# Mutating a nanobody against a Bacteroidaceae acetyltransferase

The target was an acetyltransferase from Bacteroidaceae: MQKRFNLQPGAIADLPRMQQTFEASVRQMCNRDYTEAQLDAWIGRATPSRWEELLTGDLQFLLAEEEATKALAGFTSINTQGYLHSMFVHPDYQRQGVATLLLNAAEAFARKHDAPSVHSEVSLTAQPFFTAKGYHIIKEQTVNIHPESLQNAVMEKQL

The starting nanobody, numbered sequentially along its chain, was: QVQLVETGGGLVQAGGSLRLSCAASGRTARFLSMAWFRQAPGTEREFVALITTNGKTYYADSVKGRFVISRDNDKNMAYLQMNSLKSEDTAIYYCGAAWAHYYFPEDISLDSFYWGQGTQVTVSS

A model of the two together, with the target as the first chain:
């Protein structure tokens, strides 16, 4: 029987499992596109106080939980202007439609708030997924996360 | 692409005020955070202030309490109100725009900004 996933809003209580999912995804899925030093810097920037700031700001967090186990399969966050900040799927839940489920929900949120597009700063690793979903690169860029620099791209889809 | 044009620079006495304006144009300009940087001769371009599309503001410590950044999203304009000016504020002021993300302004690479041509601010003693 195919696994089922429930969507729910993210809250401060979810921070430990979101942080674990983010770290697992970055370490296990991004290492072919970034060095270990770059991944260390990226993970290190996501401090508990930084997570709290993100969760209490203008971002709507959306979580995908496996129905049977209540395990967090992935999460995304988006604001009312269509700025998608994060999209991470736990490695154990890869290739099961979780990223698509989360992206569809984020796009629905953007449509609900009359955003004309969804745009995101997308890691090298995630760019193929977003391209397959109709996103296009509009700017390649570098983010300085001391002592490293990481390449990503701004990608956009008109709604 | 995005184009930025600064206006409002000039000569002003110490203790005075000046207001800079930045007009942004281009299809995606309305989605960008807008910022002011400055550069004095012989120095690197330094961050002054940034405002996100939803109005969150960030300031360099050297200007907090004296400078105010604001924006008009309908006109794609950013403004820098500079009060209590000091001789140390003398510089070329550059308007910058970058895709907004939830990082500290100092983490945004200068190469990731679209830049204007700059406007000179000179504060005389």
């Amino acid at each position: 029987m195919q696994k089922r996933f429930n969507l729910q809003p993210g809250a401060i209580a979810d921070l430990p499992r979101m942080q674990q999912t983010f770290e697992a995804s970055v370490r296990q899925m991004c290492n072919r596109d970034y060095t270990e030093a770059q991944l260390d810097a990226w993970i290190g920037r996501a401090t508990p106080s930084r997570w709290e700031e993100l969760l209490t700001g203008d971002l709507q967090f959306l979580l995908a939980e496996e129905e049977a186990t209540k395990a967090l399969a992935g999460f995304t966050s988006i604001n009312t202007q269509g700025y998608l900040h994060s999209m991470f799927v736990h490695p154990d839940y890869q290739r099961q439609g979780v990223a698509t489920l989360l992206l569809n929900a984020a796009e629905a949120f953007a449509r609900k708030h009359d955003a004309p597009s969804v745009h995101s700063e997308v890691s090298l690793t995630a760019q193929p997924f977003f391209t397959a979903k109709g996103y296009h690169i509009i700017k390649e860029q570098t983010v300085n996360i001391h002592p490293e620099s990481l390449q990503n791209a701004v990608m956009e889809k008109q709604l | 692409q995005v184009q930025l044009v600064e206006t409002g620079g000039g000569l002003v006495q110490a203790g005075g005020s000046l207001r800079l304006s930045c007009a942004a144009s281009g299809r995606t300009a309305r989605f960008l955070s807008m910022a002011w940087f400055r550069q004095a001769p012989g120095t690197e371009r330094e961050f002054v202030a940034l405002i996100t599309t939803n109005g969150k503001t960030y300031y360099a410590d050297s200007v907090k309490g004296r400078f105010v950044i604001s924006r008009d999203n309908d006109k794609n304009m950013a403004y820098l109100q500079m009060n209590s000016l000091k001789s140390e504020d003398t510089a070329i002021y550059y308007c910058g725009a970058a895709w907004a993300h939830y990082y500290f302004p100092e983490d945004i690479s200068l190469d990731s900004f679209y830049w204007g041509q700059g406007t000179q601010v000179t504060v005389s003693s």

All structures and binding outcomes here were predicted computationally, and none was measured.

## Round 1: H101→W

In the H101→W variant, predicted binding was about as strong as in the parent, the best design so far. In the binder's CDR3 loop, histidine had rested against target Y83. Tryptophan also reached target Q81, but the added surface brought no evident benefit, and H101 stayed.

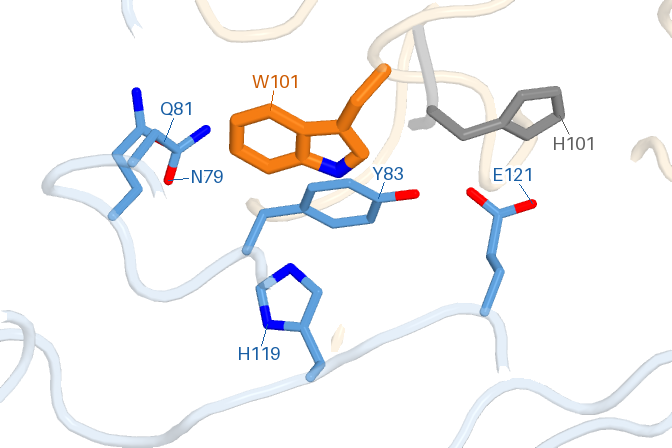
H101→W, with the old side chain gray, the new one orange, and target residues including Q81 and Y83 blue. Here and below, any dashes link polar atoms that lie close in one sampled model; only those that persist from model to model count as bonds in the text.

## Round 2: D107→E

The D107→E mutant was expected to bind more avidly than the parent. This CDR3 residue kept its salt bridge to target R45 and its backbone hydrogen bond to target N144, and now packed against both, plausibly thanks to glutamate's extra methylene. Binder Y102 and Y103 also gained contacts with target R45, although binder N54 lost its hydrogen bond to target D58. E107 was carried forward.

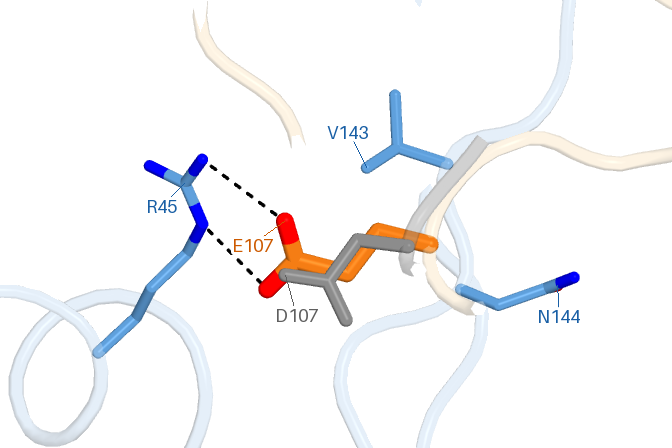
D107→E beside target R45, V143 and N144.

## Round 3: E107→D and D111→E

Following E107→D and D111→E, computed affinity decreased relative to the parent. Aspartate formed salt bridges with target R45 and R50 but lost the packing and the backbone bond to target N144. Binder residue 111 remained marginal to the interface, so the shortened residue 107 was the likelier cause. Neither mutation was kept.

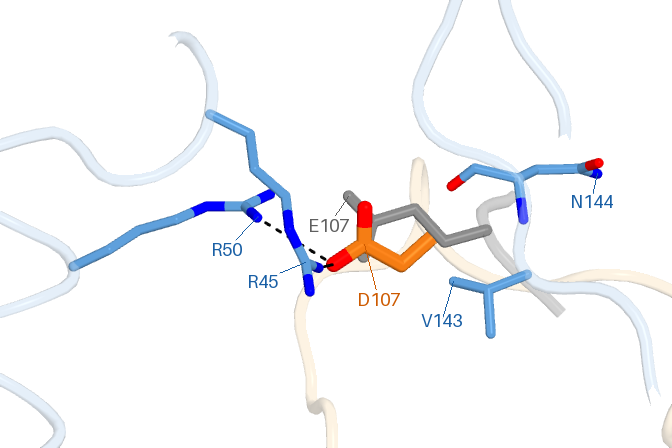
E107→D beside target R45, R50 and N144.

## Round 4: H101→R and S112→I

Carrying H101→R and S112→I, the binder was predicted to engage the target far less readily. In the parent, H101 had leaned on target Y83 and S112 had hydrogen-bonded to the backbone of target T142. The variant could not be placed reliably on the target, so no new contacts could explain the drop. The parent stood.

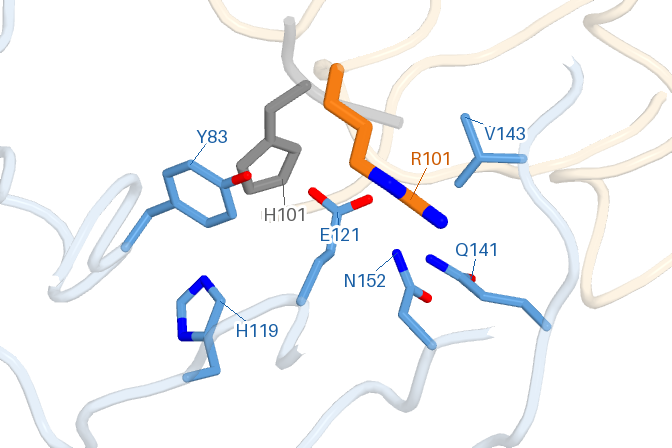
H101→R, laid onto the parent's pose, near target Y83, H119 and E121.

## Round 5: I108→T

The predicted effect of I108→T was weaker binding. Both side chains only grazed target N144, yet binder Y102 lost its backbone hydrogen bonds to target R45 and R50 and its packing against target H85. Isoleucine may have supported the shape of CDR3 better than the smaller, polar threonine, and it was retained.

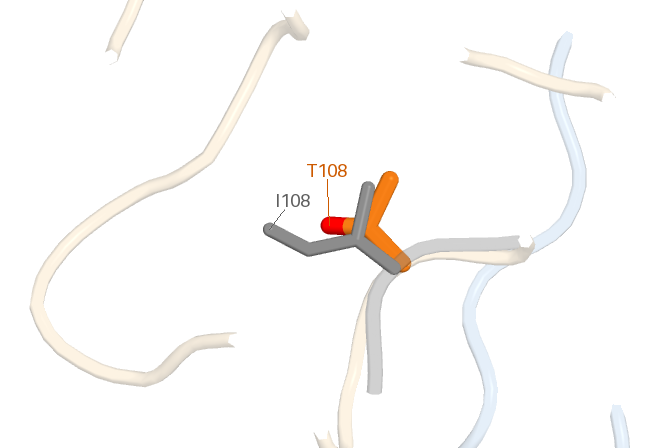
I108→T, with no target residue close enough to be drawn.

## Round 6: Y102→R

The I108-containing parent next received Y102→R, and this variant bound worse in the prediction. Tyrosine had nestled among target L54, L59, Y83 and H85 while hydrogen-bonding to target D58. Arginine kept contact with H85 and formed a salt bridge with target E121, but left the rest of that pocket. The charge pair apparently could not replace an aromatic ring in largely hydrophobic surroundings, so Y102 stayed.

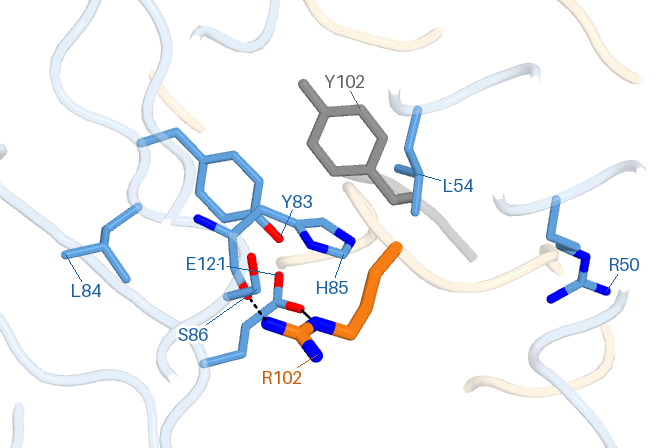
Y102→R among target L54, Y83, H85 and E121.

## Round 7: Y103→G

In the Y103→G variant, modelled binding was about as strong as before. Tyrosine had lain against target R45, E121 and V143 and hydrogen-bonded to E121, whereas glycine scarcely reached the target. Neighbouring binder Y102 lost its backbone bond to target R45 but gained contacts with target D58 and N79, perhaps compensating. The parent was unchanged.

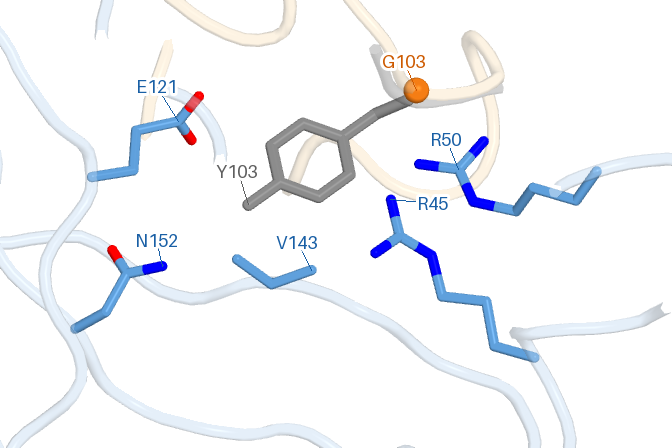
Y103→G near target R45, E121 and V143.

## Round 8: W99→L and Y103→E

The mutant with W99→L and Y103→E was expected to bind less avidly. Leucine retained tryptophan's contacts with target H119 and V154 but missed I138. Glutamate left the tyrosine's site for target R50, close to the like charge of target E53. The binder also shifted as a whole. Reduced packing and repulsion were both plausible causes, and the pair was dropped.

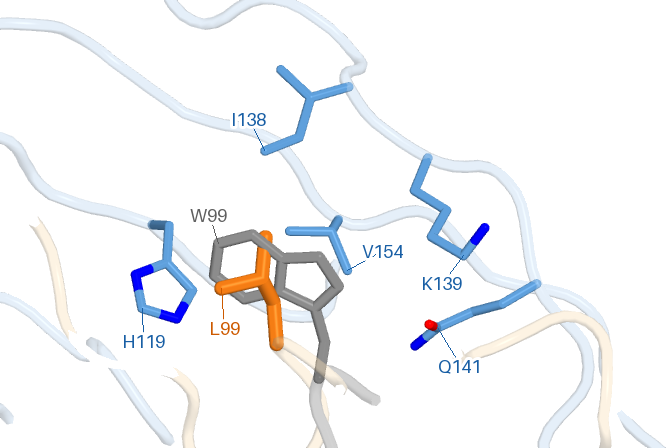
W99→L beside target H119, I138 and V154.

## Round 9: F31→M and S112→G

Following F31→M and S112→G, computed affinity was roughly maintained. In CDR1, methionine took over phenylalanine's packing against target H119. Glycine gave up serine's hydrogen bond to the backbone of target T142, suggesting that this bond was dispensable here. Neither mutation was adopted.

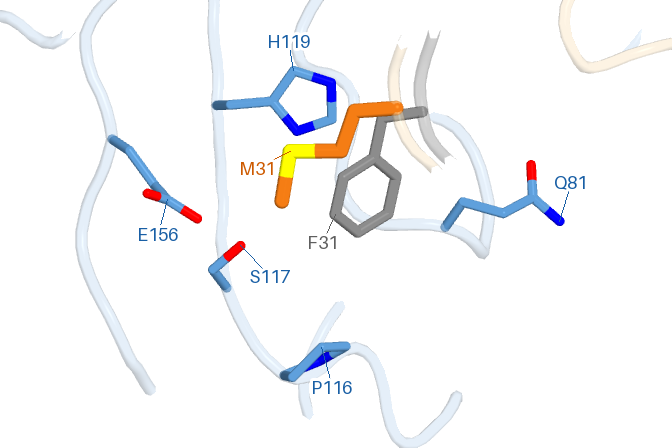
F31→M near target Q81, H119 and E156.

## Round 10: A100→G

With A100→G, the binder was predicted to engage the target more readily. Alanine had only brushed target E121, whereas glycine made a backbone hydrogen bond to it. Removing the methyl group probably let the CDR3 backbone turn or approach more closely. Binder Y103 also traded packing against target R45 for a hydrogen bond to target N152. G100 joined E107 in the parent.

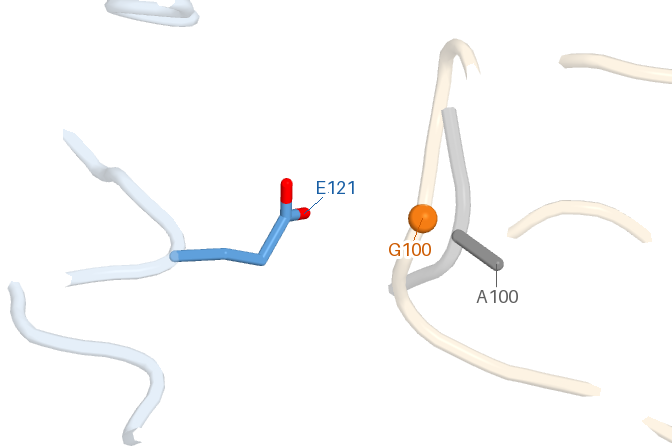
A100→G beside target E121.

## Round 11: F31→A and W99→Y

The expected effect of F31→A with W99→Y was weaker binding. Alanine hardly reached target H119, where phenylalanine had packed. Tyrosine preserved tryptophan's contacts with target H119, I138 and V154 and added a backbone bond to H119, but binder G100 lost its bond to target E121. Either mutation could have been responsible, and both were discarded.

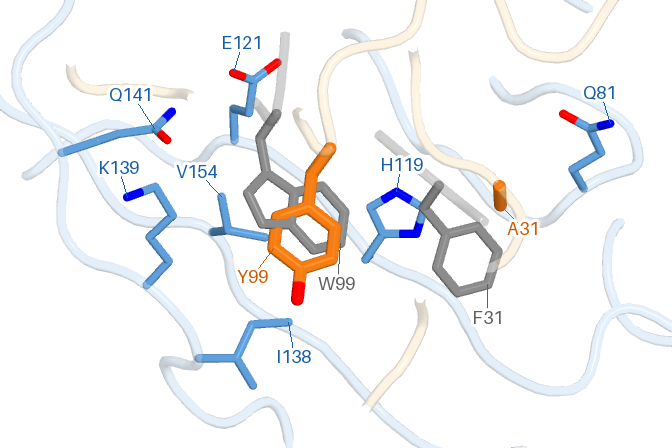
F31→A and W99→Y around target H119, I138 and V154.

## Round 12: S109→D

The S109→D variant bound far worse in the prediction. Aspartate sat against target T142 as serine had. Binder S112 lost its hydrogen bond to target T142, and binder Y102 its bond to target R45, but similar losses had been tolerated earlier. The contacts therefore did not explain so large a drop. S109 stayed.

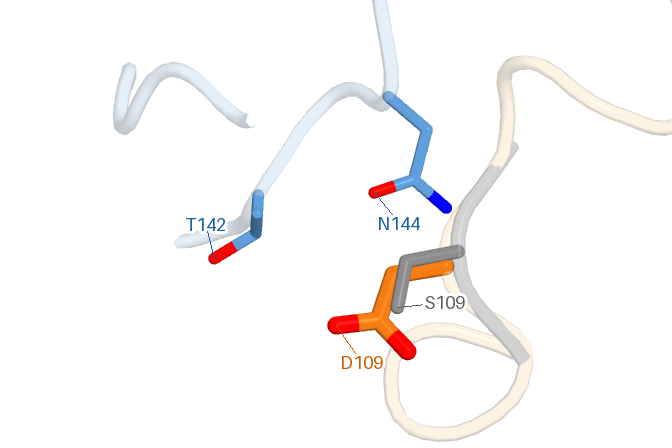
S109→D beside target T142 and N144.

## Round 13: Y58→Q and Y114→R

In the variant with Y58→Q and Y114→R, predicted binding was far weaker. Binder position 58, in CDR2, had no stable target contact before or after. Binder Y114 had packed against target K139, a contact that arginine lost. An aromatic face can suit lysine better than another positive charge does, although an indirect effect of Y58→Q remained possible. The parent was retained.

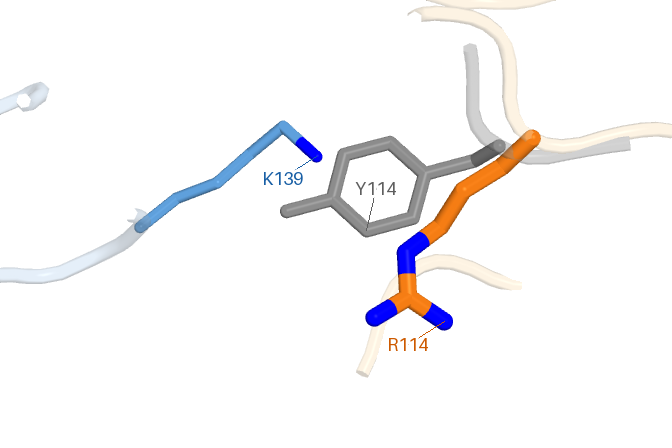
Y114→R near target K139.

## Round 14: I108→P and S109→P

The mutant with I108→P and S109→P was expected to bind far less avidly. Binder residue 108 remained peripheral, while residue 109 extended its packing from target T142 to V143 and N144. However, binder E107 lost its salt bridge and packing with target R45. Consecutive prolines restrict a backbone and may have held CDR3 in a less suitable shape. Neither was kept.

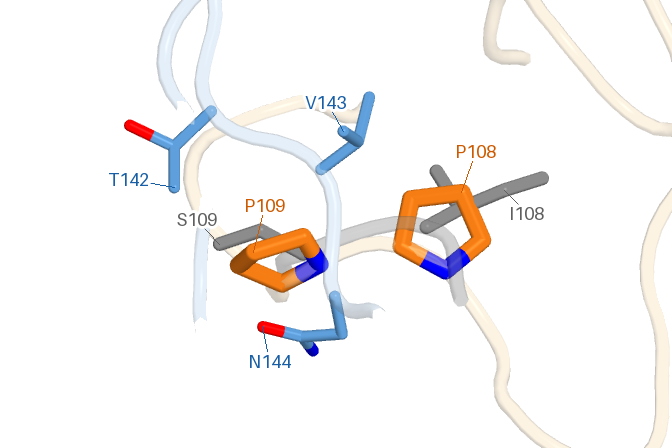
I108→P and S109→P along target T142, V143 and N144.

## Round 15: Y58→D and Y114→S

Following Y58→D and Y114→S, computed affinity fell sharply. Binder position 58 again made no lasting contact, and the small serine lost tyrosine's packing against target K139. Binder Y102 also lost contacts with target R45, R50 and L54. As in round 13, the two tyrosines changed together, so their roles could not be separated. Both were retained.

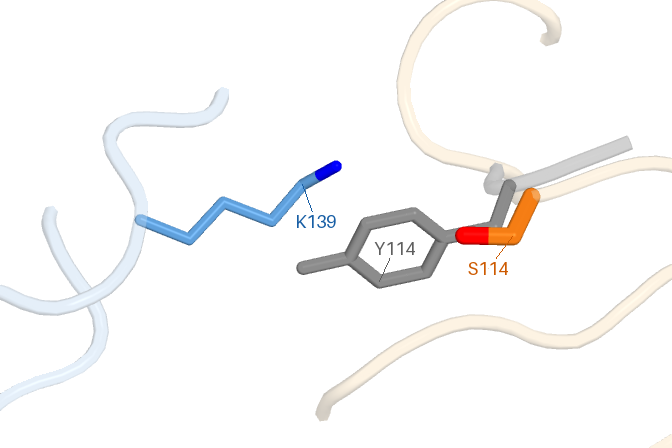
Y114→S near target K139.

## Round 16: H101→R and F104→Y

Carrying H101→R and F104→Y, the binder was predicted to engage the target more readily. Arginine preserved the packing against target Y83 and added a salt bridge to target D58. Tyrosine settled against target R50, which phenylalanine had only skimmed. Either could have helped, and both were kept. The result cast suspicion on S112→I in round 4, although arginine's neighbours had also changed since then.

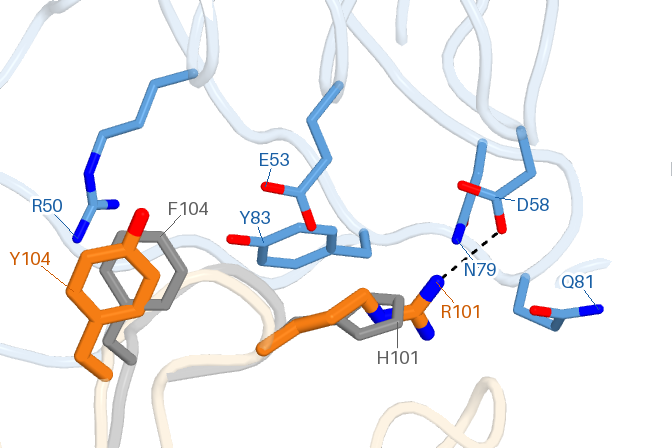
H101→R and F104→Y near target R50, D58 and Y83.

## The final design

The best design combined A100→G, H101→R, F104→Y and D107→E: QVQLVETGGGLVQAGGSLRLSCAASGRTARFLSMAWFRQAPGTEREFVALITTNGKTYYADSVKGRFVISRDNDKNMAYLQMNSLKSEDTAIYYCGAAWGRYYYPEEISLDSFYWGQGTQVTVSS

It was predicted to bind far better than the starting nanobody, with a confidently modelled interface.

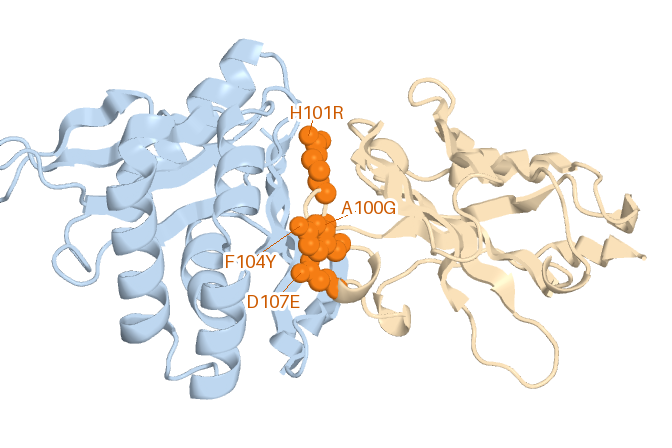
The final complex, with the target pale blue, the binder pale orange, and side chains that differ from the start as orange spheres.

## What the predictions favored

CDR3 carried most of the interface. The predictions favored aromatic Y102 in the pocket of target L54, L59, Y83 and H85, glycine at binder position 100 beside target E121, and glutamate at 107 spanning target R45 and N144. Binder R101 and Y104 were favored together, offering a positive charge to target D58 and a ring to target R50.

The better designs also kept bulky hydrophobic side chains at binder positions 31 and 99 against target H119, and tyrosine at 114 against target K139, though this evidence came from paired mutations. Binder R27 and K56 formed salt bridges with target E156 and E53, respectively, but were never varied.

The changes to avoid in the binder were arginine at 102, threonine at 108, aspartate at 109, prolines at both 108 and 109, and joint replacement of Y58 and Y114. An acidic side chain near target E53 and isoleucine at binder position 112 were also suspect.